# Swapping side chains on an antibody against a BED-type domain

A tryptophan sits on a helix of the target, a BED-type domain-containing protein from Sulfodiicoccus acidiphilus, near a second helix rich in charged residues. What should an antibody Fv offer such a surface?

Target sequence: MGSGIETMVEKLVVPTVKVACGFKVEDNELIALVGFAMAPTSREVLTKVSFWLFKINGSVLKCGICDRGPLTRKGLFLHLTRVHREEVKALVRDELTRELKKVAHAGKADLL

Starting antibody: VH: EVQLVQSGAEVKKPGESLKISCKASGYTFTSYSIGWVRQMPGKGLEWMGIILLLFSIKRYSPSFQGQVTISADKSISTAYLQWSSLKASDTAMYYCARSILSGVDYDYWGQGTLVTVSS VL: DIQMTQSPSSLSASVGDRVTITCQASQDINKYLNWYQQKPGKAPKLLIYDASYLHTGVPSRFSGSGSGTDFTLTISSLQPEDIATYYCQQYLQKDLITFGQGTKVEIK

Co-folded model of the target and the binder:
């Protein structure tokens, strides 16, 4: 639980919420945030965590954490980033920790 | 040291209600998730659903949505699986299992609870 | 629904043999696949997560490979304690998780 992982967690909150809301996070955007080496790992974190952050019932978008809705894509974004920031961080931290263990086994490098 | 201890075997009749438990110890309960898996006699594994304990997010397999309720009592580190009205086809072994909060790779499993429903 | 088909349904092999079990998904599931071992009368045990990553404490004779639709679990040298049924589990969508039907491994 090093301070480096918390820096990564903070950087990945907004991109994760963007993906959950159906907004695109471009590869160059992600590389600018986390660097070329960490972009693939970070993409996995965004993808795996975003599943928990929304629900769709028919055409109705809702918060995946508290069921608030109906929401627009922008409404869900503001709701997740302002109301559920700590929950998003917890999910990102857990997934990032797991993905970093894979990198440590594959290449030994201490990315933190 | 991580343990999931499930409640004992149950013999029930169709139409009766049932709530089985899965008590966790040796770790921070709310930092993980608990999933439930059914195994009918002589058959394979079927995923039933999951609860993410930090925020009580629940997701159910479509096959079990509306058939069971997953819940937890965080104060006693216990997850539950319950039926309002059992059917004979509910006869099976039921496992609880732990994963990281955001995952479904189940690293620790309970010993199972055998539920027998017969008229 | 994503269906997972395991092959073979059962096999019998000698101690020391290389054993290969396959799992085929009905659609592309990336690498979102786990393998479990279930010994008779016991709860399942996680072997491999995300197609190829060995879970802590699992012997190195176990390995996993594959992506997309075709996945393989390999036991490089079968041991007597490896008698079990093996299950794959896909989790592309975490509310539509499915297991393969299982592969029973026996010693001949």
């Amino acid at each position: 639980m090093g301070s480096g992982i918390e820096t990564m967690v903070e950087k990945l909150v907004v991109p994760t919420v963007k993906v959950a809301c159906g907004f695109k996070v471009e590869d160059n955007e992600l590389i600018a945030l986390v660097g070329f080496a960490m972009a693939p790992t970070s993409r996995e974190v965004l993808t795996k965590v975003s599943f928990w952050l929304f629900k769709i019932n028919g055409s109705v978008l809702k918060c995946g954490i508290c069921d608030r809705g109906p929401l627009t894509r922008k409404g869900l974004f503001l709701h997740l980033t302002r109301v559920h920031r700590e929950e998003v961080k917890a999910l990102v931290r857990d997934e990032l920790t797991r993905e970093l263990k894979k990198v440590a086994h594959a290449g030994k490098a201490d990315l933190l | 040291e991580v343990q999931l201890v499930q409640s004992g075997a149950e013999v029930k009749k169709p139409g009766e209600s049932l709530k089985i438990s899965c008590k966790a110890s040796g770790y921070t309960f709310t930092s993980y998730s608990i999933g439930w898996v059914r195994q009918m006699p002589g058959k394979g594994l079927e995923w039933m659903g999951i609860i993410l304990l930090l925020f009580s997010i629940k997701r159910y397999s479509p096959s079990f949505q509306g058939q069971v309720t997953i819940s937890a009592d965080k104060s006693i580190s216990t997850a539950y699986l319950q039926w309002s009205s059992l059917k004979a086809s509910d006869t099976a072994m039921y496992y609880c299992a732990r994963s990281i909060l955001s995952g479904v790779d189940y690293d620790y499993w309970g010993q199972g609870t055998l539920v027998t429903v017969s008229s | 629904d994503i269906q997972m088909t395991q092959s073979p349904s059962s096999l019998s092999a000698s101690v020391g043999d290389r054993v290969t079990i396959t799992c085929q998904a009905s659609q592309d599931i990336n690498k979102y696949l786990n393998w479990y071992q279930q010994k008779p009368g016991k709860a399942p045990k996680l072997l491999i997560y995300d197609a190829s990553y060995l879970h802590t404490g699992v012997p190195s004779r176990f390995s996993g490979s594959g992506s997309g639709t075709d996945f393989t679990l390999t036991i490089s040298s079968l041991q007597p304690e490896d008698i079990a049924t093996y299950y794959c589990q896909q989790y592309l969508q975490k509310d539509l998780i499915t297991f393969g039907q299982g592969t029973k491994v026996e010693i001949k």

Every binding verdict here is computed by scoring interfaces in predicted structures, and nothing is measured. Numbering is sequential along each chain. Each candidate is compared with the parent, the best design so far.

## Light-chain N34D

Problem: What does N34D, which adds a negative charge to CDR-L1, do?

Solution: The candidate scores level with the parent, which stays. Neither side chain holds a steady contact with the target, so the charge seems to have little to act on.

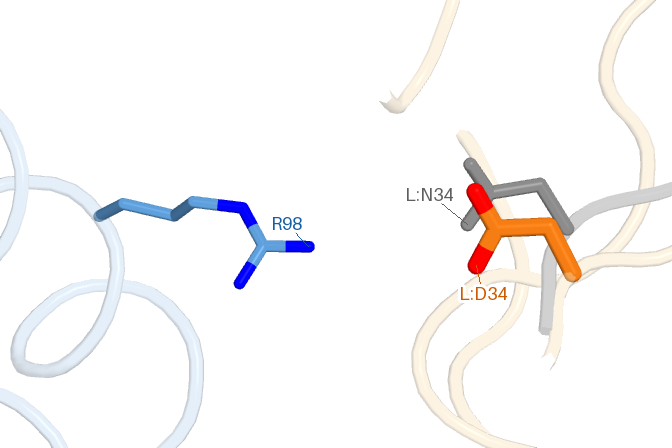
Light-chain N34D and target Arg98, with the old side chain gray, the new one orange and the target blue. Each close-up shows one of several predicted models, with close polar atoms joined by dashes; the text counts only contacts that most of the models share.

## Light-chain D50T

Problem: How does D50T, which removes a charge from CDR-L2, fare?

Solution: Predicted affinity falls sharply. Light-chain Asp50 forms salt bridges with target Lys48, Arg98 and Lys102, whereas threonine manages only a hydrogen bond to Lys102. This basic cluster apparently needs an acid, despite target Glu99 nearby.

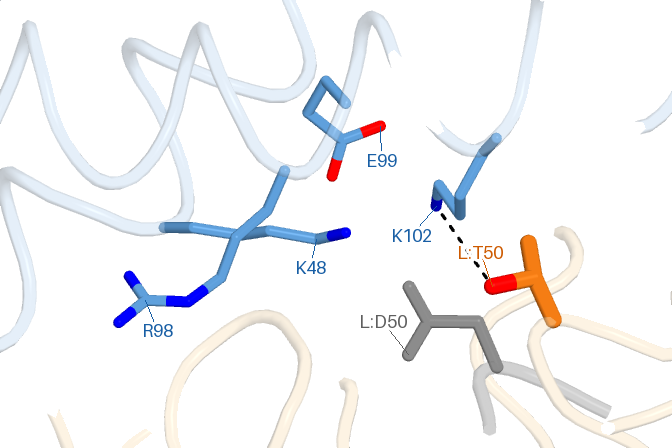
Light-chain D50T with target Lys48, Arg98, Glu99 and Lys102.

## Heavy-chain L101R and light-chain K94W

Problem: What follows from pairing L101R in CDR-H3 with K94W in CDR-L3?

Solution: The pair scores below the parent. Heavy-chain Arg101 gains a salt bridge to target Asp94 but gives up leucine's packing against Ala90 and Leu91. Light-chain Trp94 only grazes the target, abandoning lysine's contacts with target Lys48, Phe51 and Trp52. Either loss could be responsible.

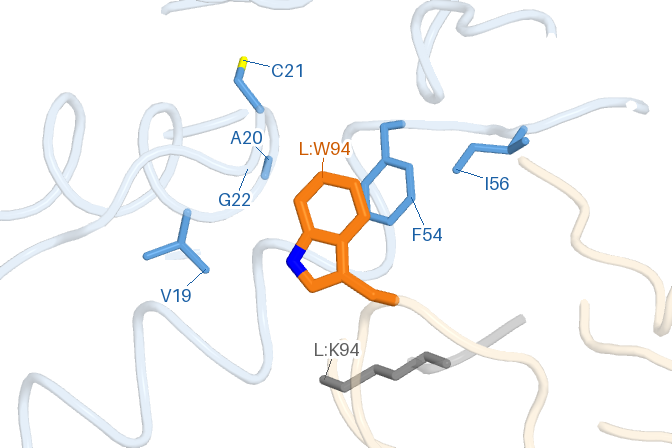
Light-chain K94W, the old binder overlaid on the new pose, with target residues including Phe54 and Ile56.

## Heavy-chain I100T

Problem: What happens when I100T puts a hydroxyl into CDR-H3?

Solution: The candidate is predicted to bind more tightly and becomes the parent. Isoleucine rests against target Asp94 and Arg98, while threonine hydrogen-bonds to Asp94. A carboxylate plausibly prefers a donor to a hydrocarbon neighbor.

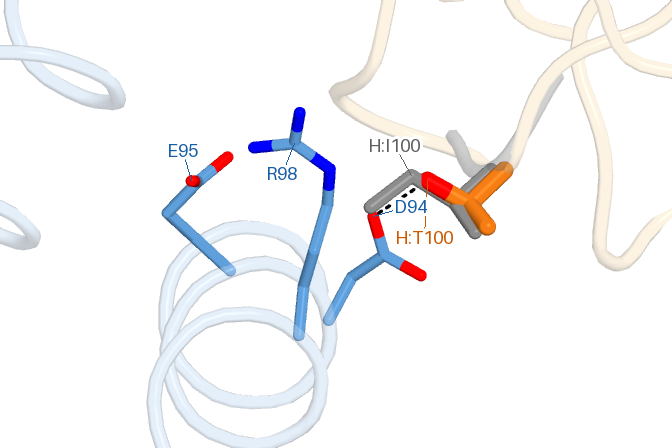
Heavy-chain I100T with target Asp94, Glu95 and Arg98.

## Heavy-chain L101Q

Problem: How does a polar swap next door, L101Q, compare?

Solution: It is far inferior by the score. Glutamine keeps the backbone hydrogen bond to target Asp94 but loses Ala90 and Leu91, and heavy-chain Thr100 loses its hydrogen bond. Like arginine earlier, glutamine seems ill suited to this nonpolar patch.

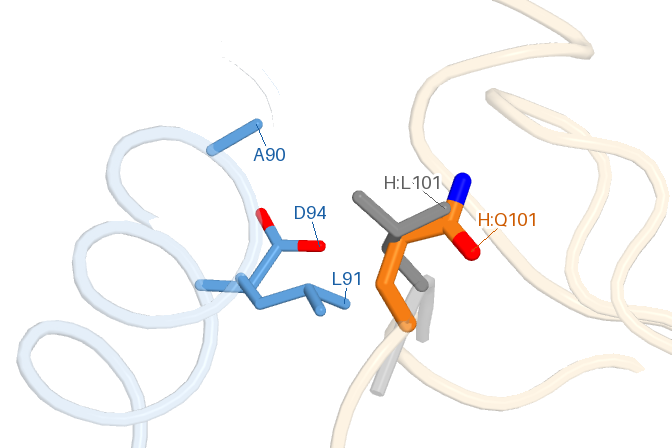
Heavy-chain L101Q with target Ala90, Leu91 and Asp94.

## Heavy-chain S102M and light-chain Y53W

Problem: What comes of two larger side chains, S102M in CDR-H3 and Y53W in CDR-L2?

Solution: Predicted affinity falls steeply. Heavy-chain Met102 lies against target Val49, Trp52, Leu91 and Glu95, but serine's hydrogen bonds to Trp52, Asp94 and Glu95 vanish. Light-chain Trp53 extends from target Lys102 to His105 and Ala106. The added packing seems not to repay the lost bonds, though neither swap is tested alone.

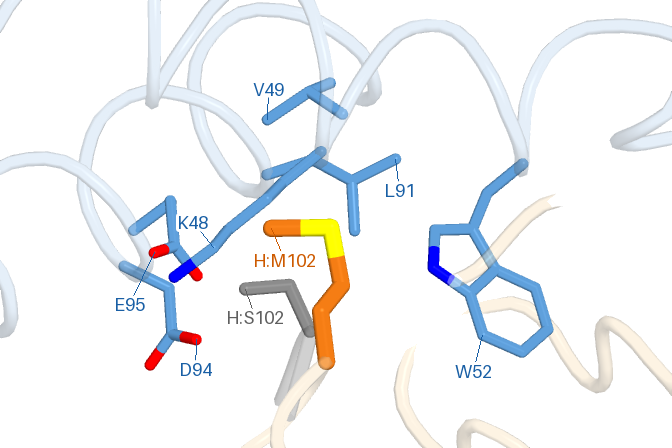
Heavy-chain S102M with target residues including Trp52, Leu91, Asp94 and Glu95.

## Light-chain Y91K

Problem: What does a positive charge in CDR-L3, from Y91K, bring?

Solution: This candidate is predicted to bind much more weakly. Tyrosine both touches and hydrogen-bonds to target Lys48, while lysine finds no lasting partner. Repulsion between like charges may contribute.

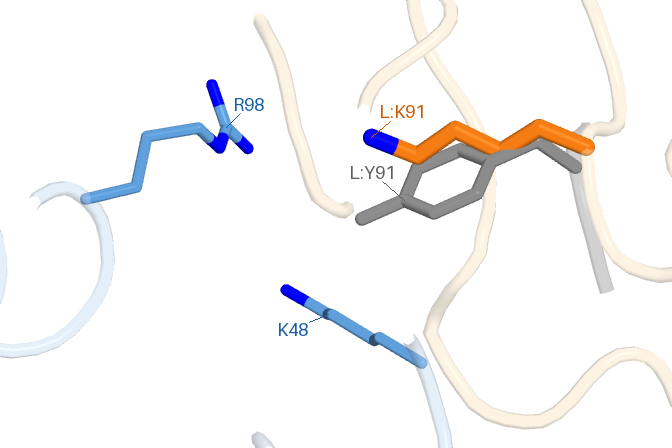
Light-chain Y91K with target Lys48 and Arg98.

## Heavy-chain D105I

Problem: Where does D105I, a nonpolar swap in CDR-H3, leave the design?

Solution: It scores far below the parent. Aspartate's salt bridge with target Arg98 gives way to a glancing touch, probably depriving the arginine of a needed countercharge.

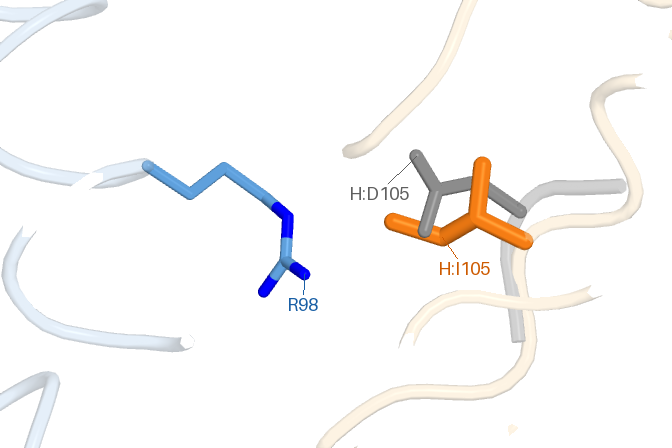
Heavy-chain D105I with target Arg98.

## Light-chain Y91H and K94Q

Problem: How do Y91H and K94Q act together in CDR-L3?

Solution: Predicted affinity rises, and both swaps enter the parent. Light-chain His91 hydrogen-bonds to target Lys48 as tyrosine does, and adds a backbone hydrogen bond. Light-chain Lys94 by now only leans on target Trp52, whereas glutamine bonds to Lys48 and Glu95 and packs against Phe51 and Trp52. These neutral polar groups appear to outweigh the lost bridge from light-chain Asp50 to target Lys48, but the credit cannot be divided.

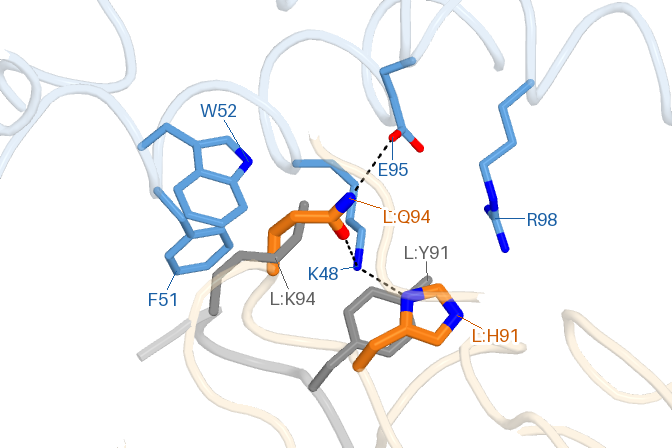
Light-chain Y91H and K94Q with target Lys48, Phe51, Trp52, Glu95 and Arg98.

## Heavy-chain D105I on the new parent

Problem: How does D105I behave in this changed setting?

Solution: Again it is far inferior by the score. Isoleucine now packs against target Arg98, but cannot form the salt bridge. Contact alone appears to be no substitute for charge.

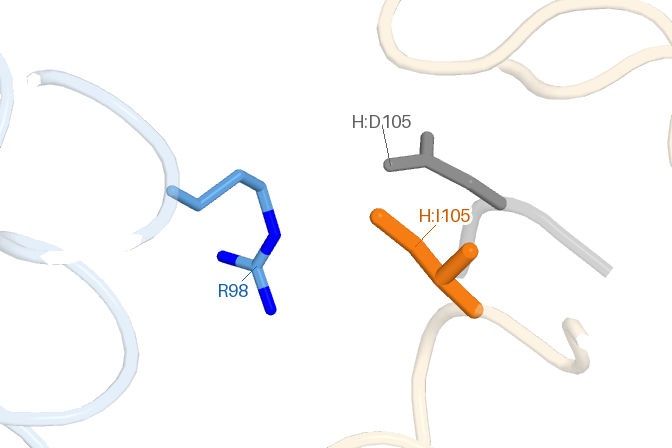
Heavy-chain D105I with target Arg98.

## Light-chain Q93R

Problem: What is the effect of Q93R in CDR-L3?

Solution: Predicted affinity is essentially unchanged, and the parent stays. Both side chains lie against target Phe51, and the new charge finds no partner.

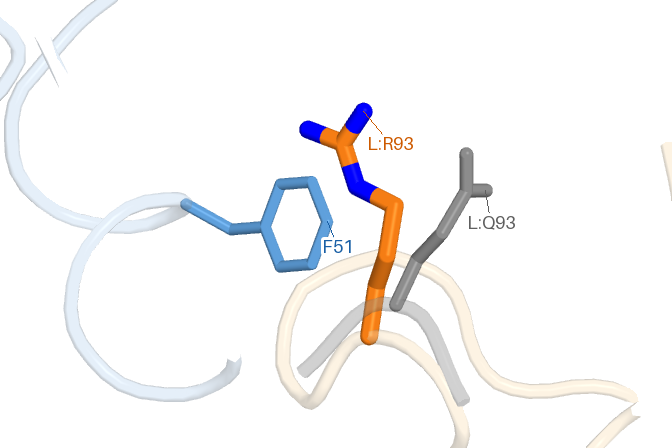
Light-chain Q93R with target Phe51.

## Heavy-chain F55H

Problem: Does F55H, exchanging one ring for another in CDR-H2, matter?

Solution: The two designs score about alike, so phenylalanine remains. It touches target Glu87 and Ala90, while histidine keeps only Glu87. The Ala90 contact seems dispensable for this residue.

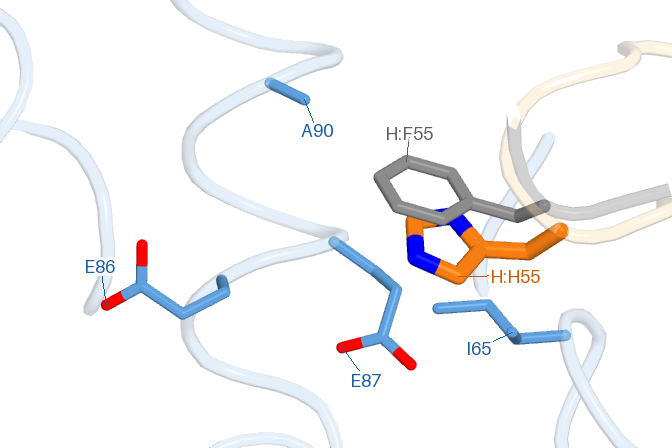
Heavy-chain F55H with target Ile65, Glu86, Glu87 and Ala90.

## Light-chain N34R and H91Y

Problem: What if N34R accompanies H91Y, a return to tyrosine?

Solution: Much weaker binding is predicted. Light-chain Asn34 only brushes target Arg98, and arginine makes no stable contact. Light-chain Tyr91 keeps neither of histidine's bonds to target Lys48. Since tyrosine reaches Lys48 in earlier parents, the arginine may be disruptive, but the pair cannot settle this.

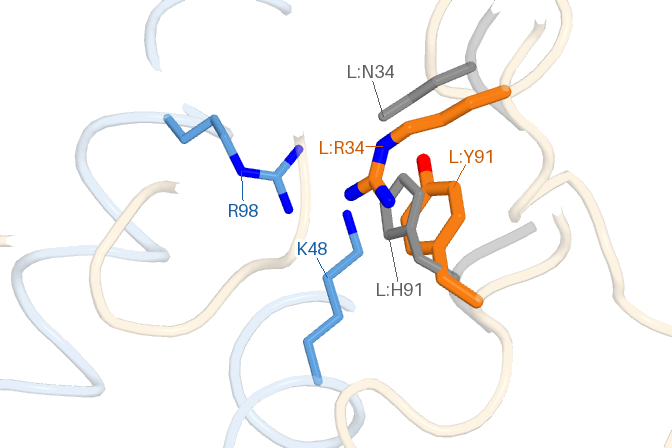
Light-chain N34R and H91Y with target Lys48 and Arg98.

## Light-chain D50N and L92W

Problem: How does D50N fare alongside L92W in CDR-L3?

Solution: The candidate scores far below the parent. Asparagine resembles aspartate in shape but loses the salt bridges to target Arg98 and Lys102. Light-chain Trp92 meets target Thr47 and drops leucine's backbone hydrogen bond to Lys48. The missing charge echoes D50T, although the tryptophan may share the blame.

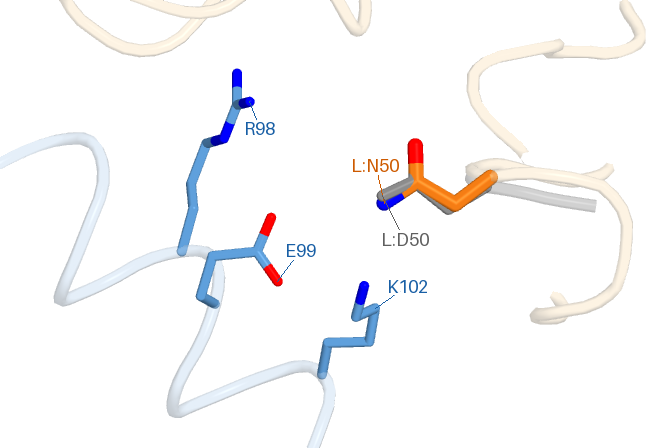
Light-chain D50N with target Arg98, Glu99 and Lys102.

## Light-chain Y32M

Problem: What does Y32M, replacing a ring in CDR-L1, change?

Solution: Predicted affinity holds roughly steady, and tyrosine is kept. Methionine covers target Lys48 too. Light-chain Lys31 loses its bridges to target Glu44 and Glu99, but also its unfavorable approach to Lys102, which may compensate.

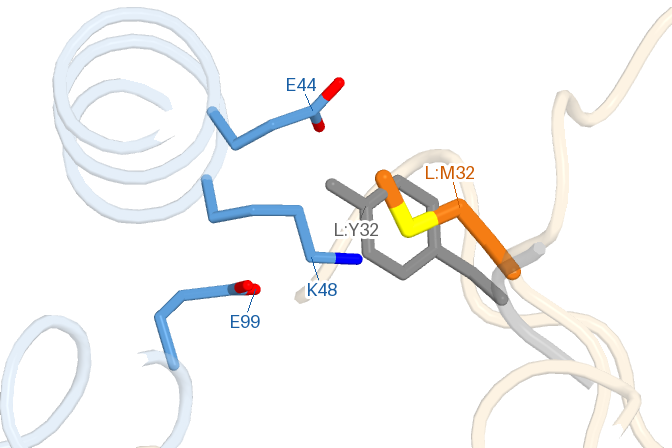
Light-chain Y32M with target Glu44, Lys48 and Glu99.

## What this target wants

The best design carries heavy-chain I100T and light-chain Y91H and K94Q. It scores far above the start, with a confidently predicted interface.

Final antibody: VH: EVQLVQSGAEVKKPGESLKISCKASGYTFTSYSIGWVRQMPGKGLEWMGIILLLFSIKRYSPSFQGQVTISADKSISTAYLQWSSLKASDTAMYYCARSTLSGVDYDYWGQGTLVTVSS VL: DIQMTQSPSSLSASVGDRVTITCQASQDINKYLNWYQQKPGKAPKLLIYDASYLHTGVPSRFSGSGSGTDFTLTISSLQPEDIATYYCQQHLQQDLITFGQGTKVEIK

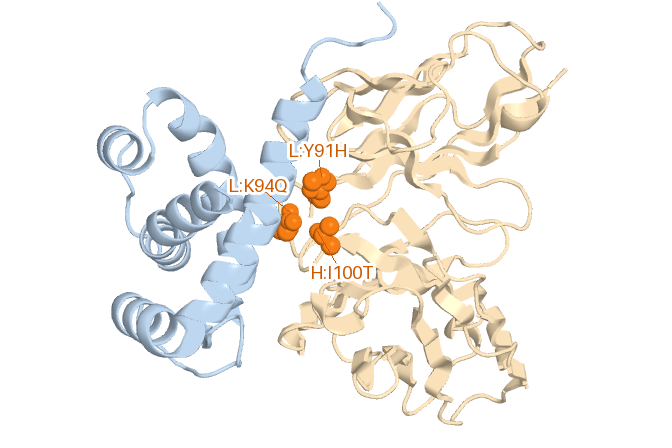
The final complex, target pale blue and binder pale orange, with side chains that differ from the start as orange spheres.

The predictions favor acids at light-chain 50 and heavy-chain 105, facing target Arg98 and, for the former, Lys102. In CDR-H3 they favor threonine at 100 and serine at 102, bonding to target Asp94, with nonpolar leucine between them against Ala90. Around target Lys48, Phe51 and Trp52, they favor neutral hydrogen-bonding side chains at light-chain 91 and 94. Heavy-chain Ile50, Leu52 and Ile57 also pack against target Trp52, though no swap tests them.

Light-chain 32 and 93 and heavy-chain 55 tolerate the alternatives tried. The predictions argue against removing either acid, placing lysine at light-chain 91, making heavy-chain 101 polar or, less certainly, trading hydrogen bonds for bulk.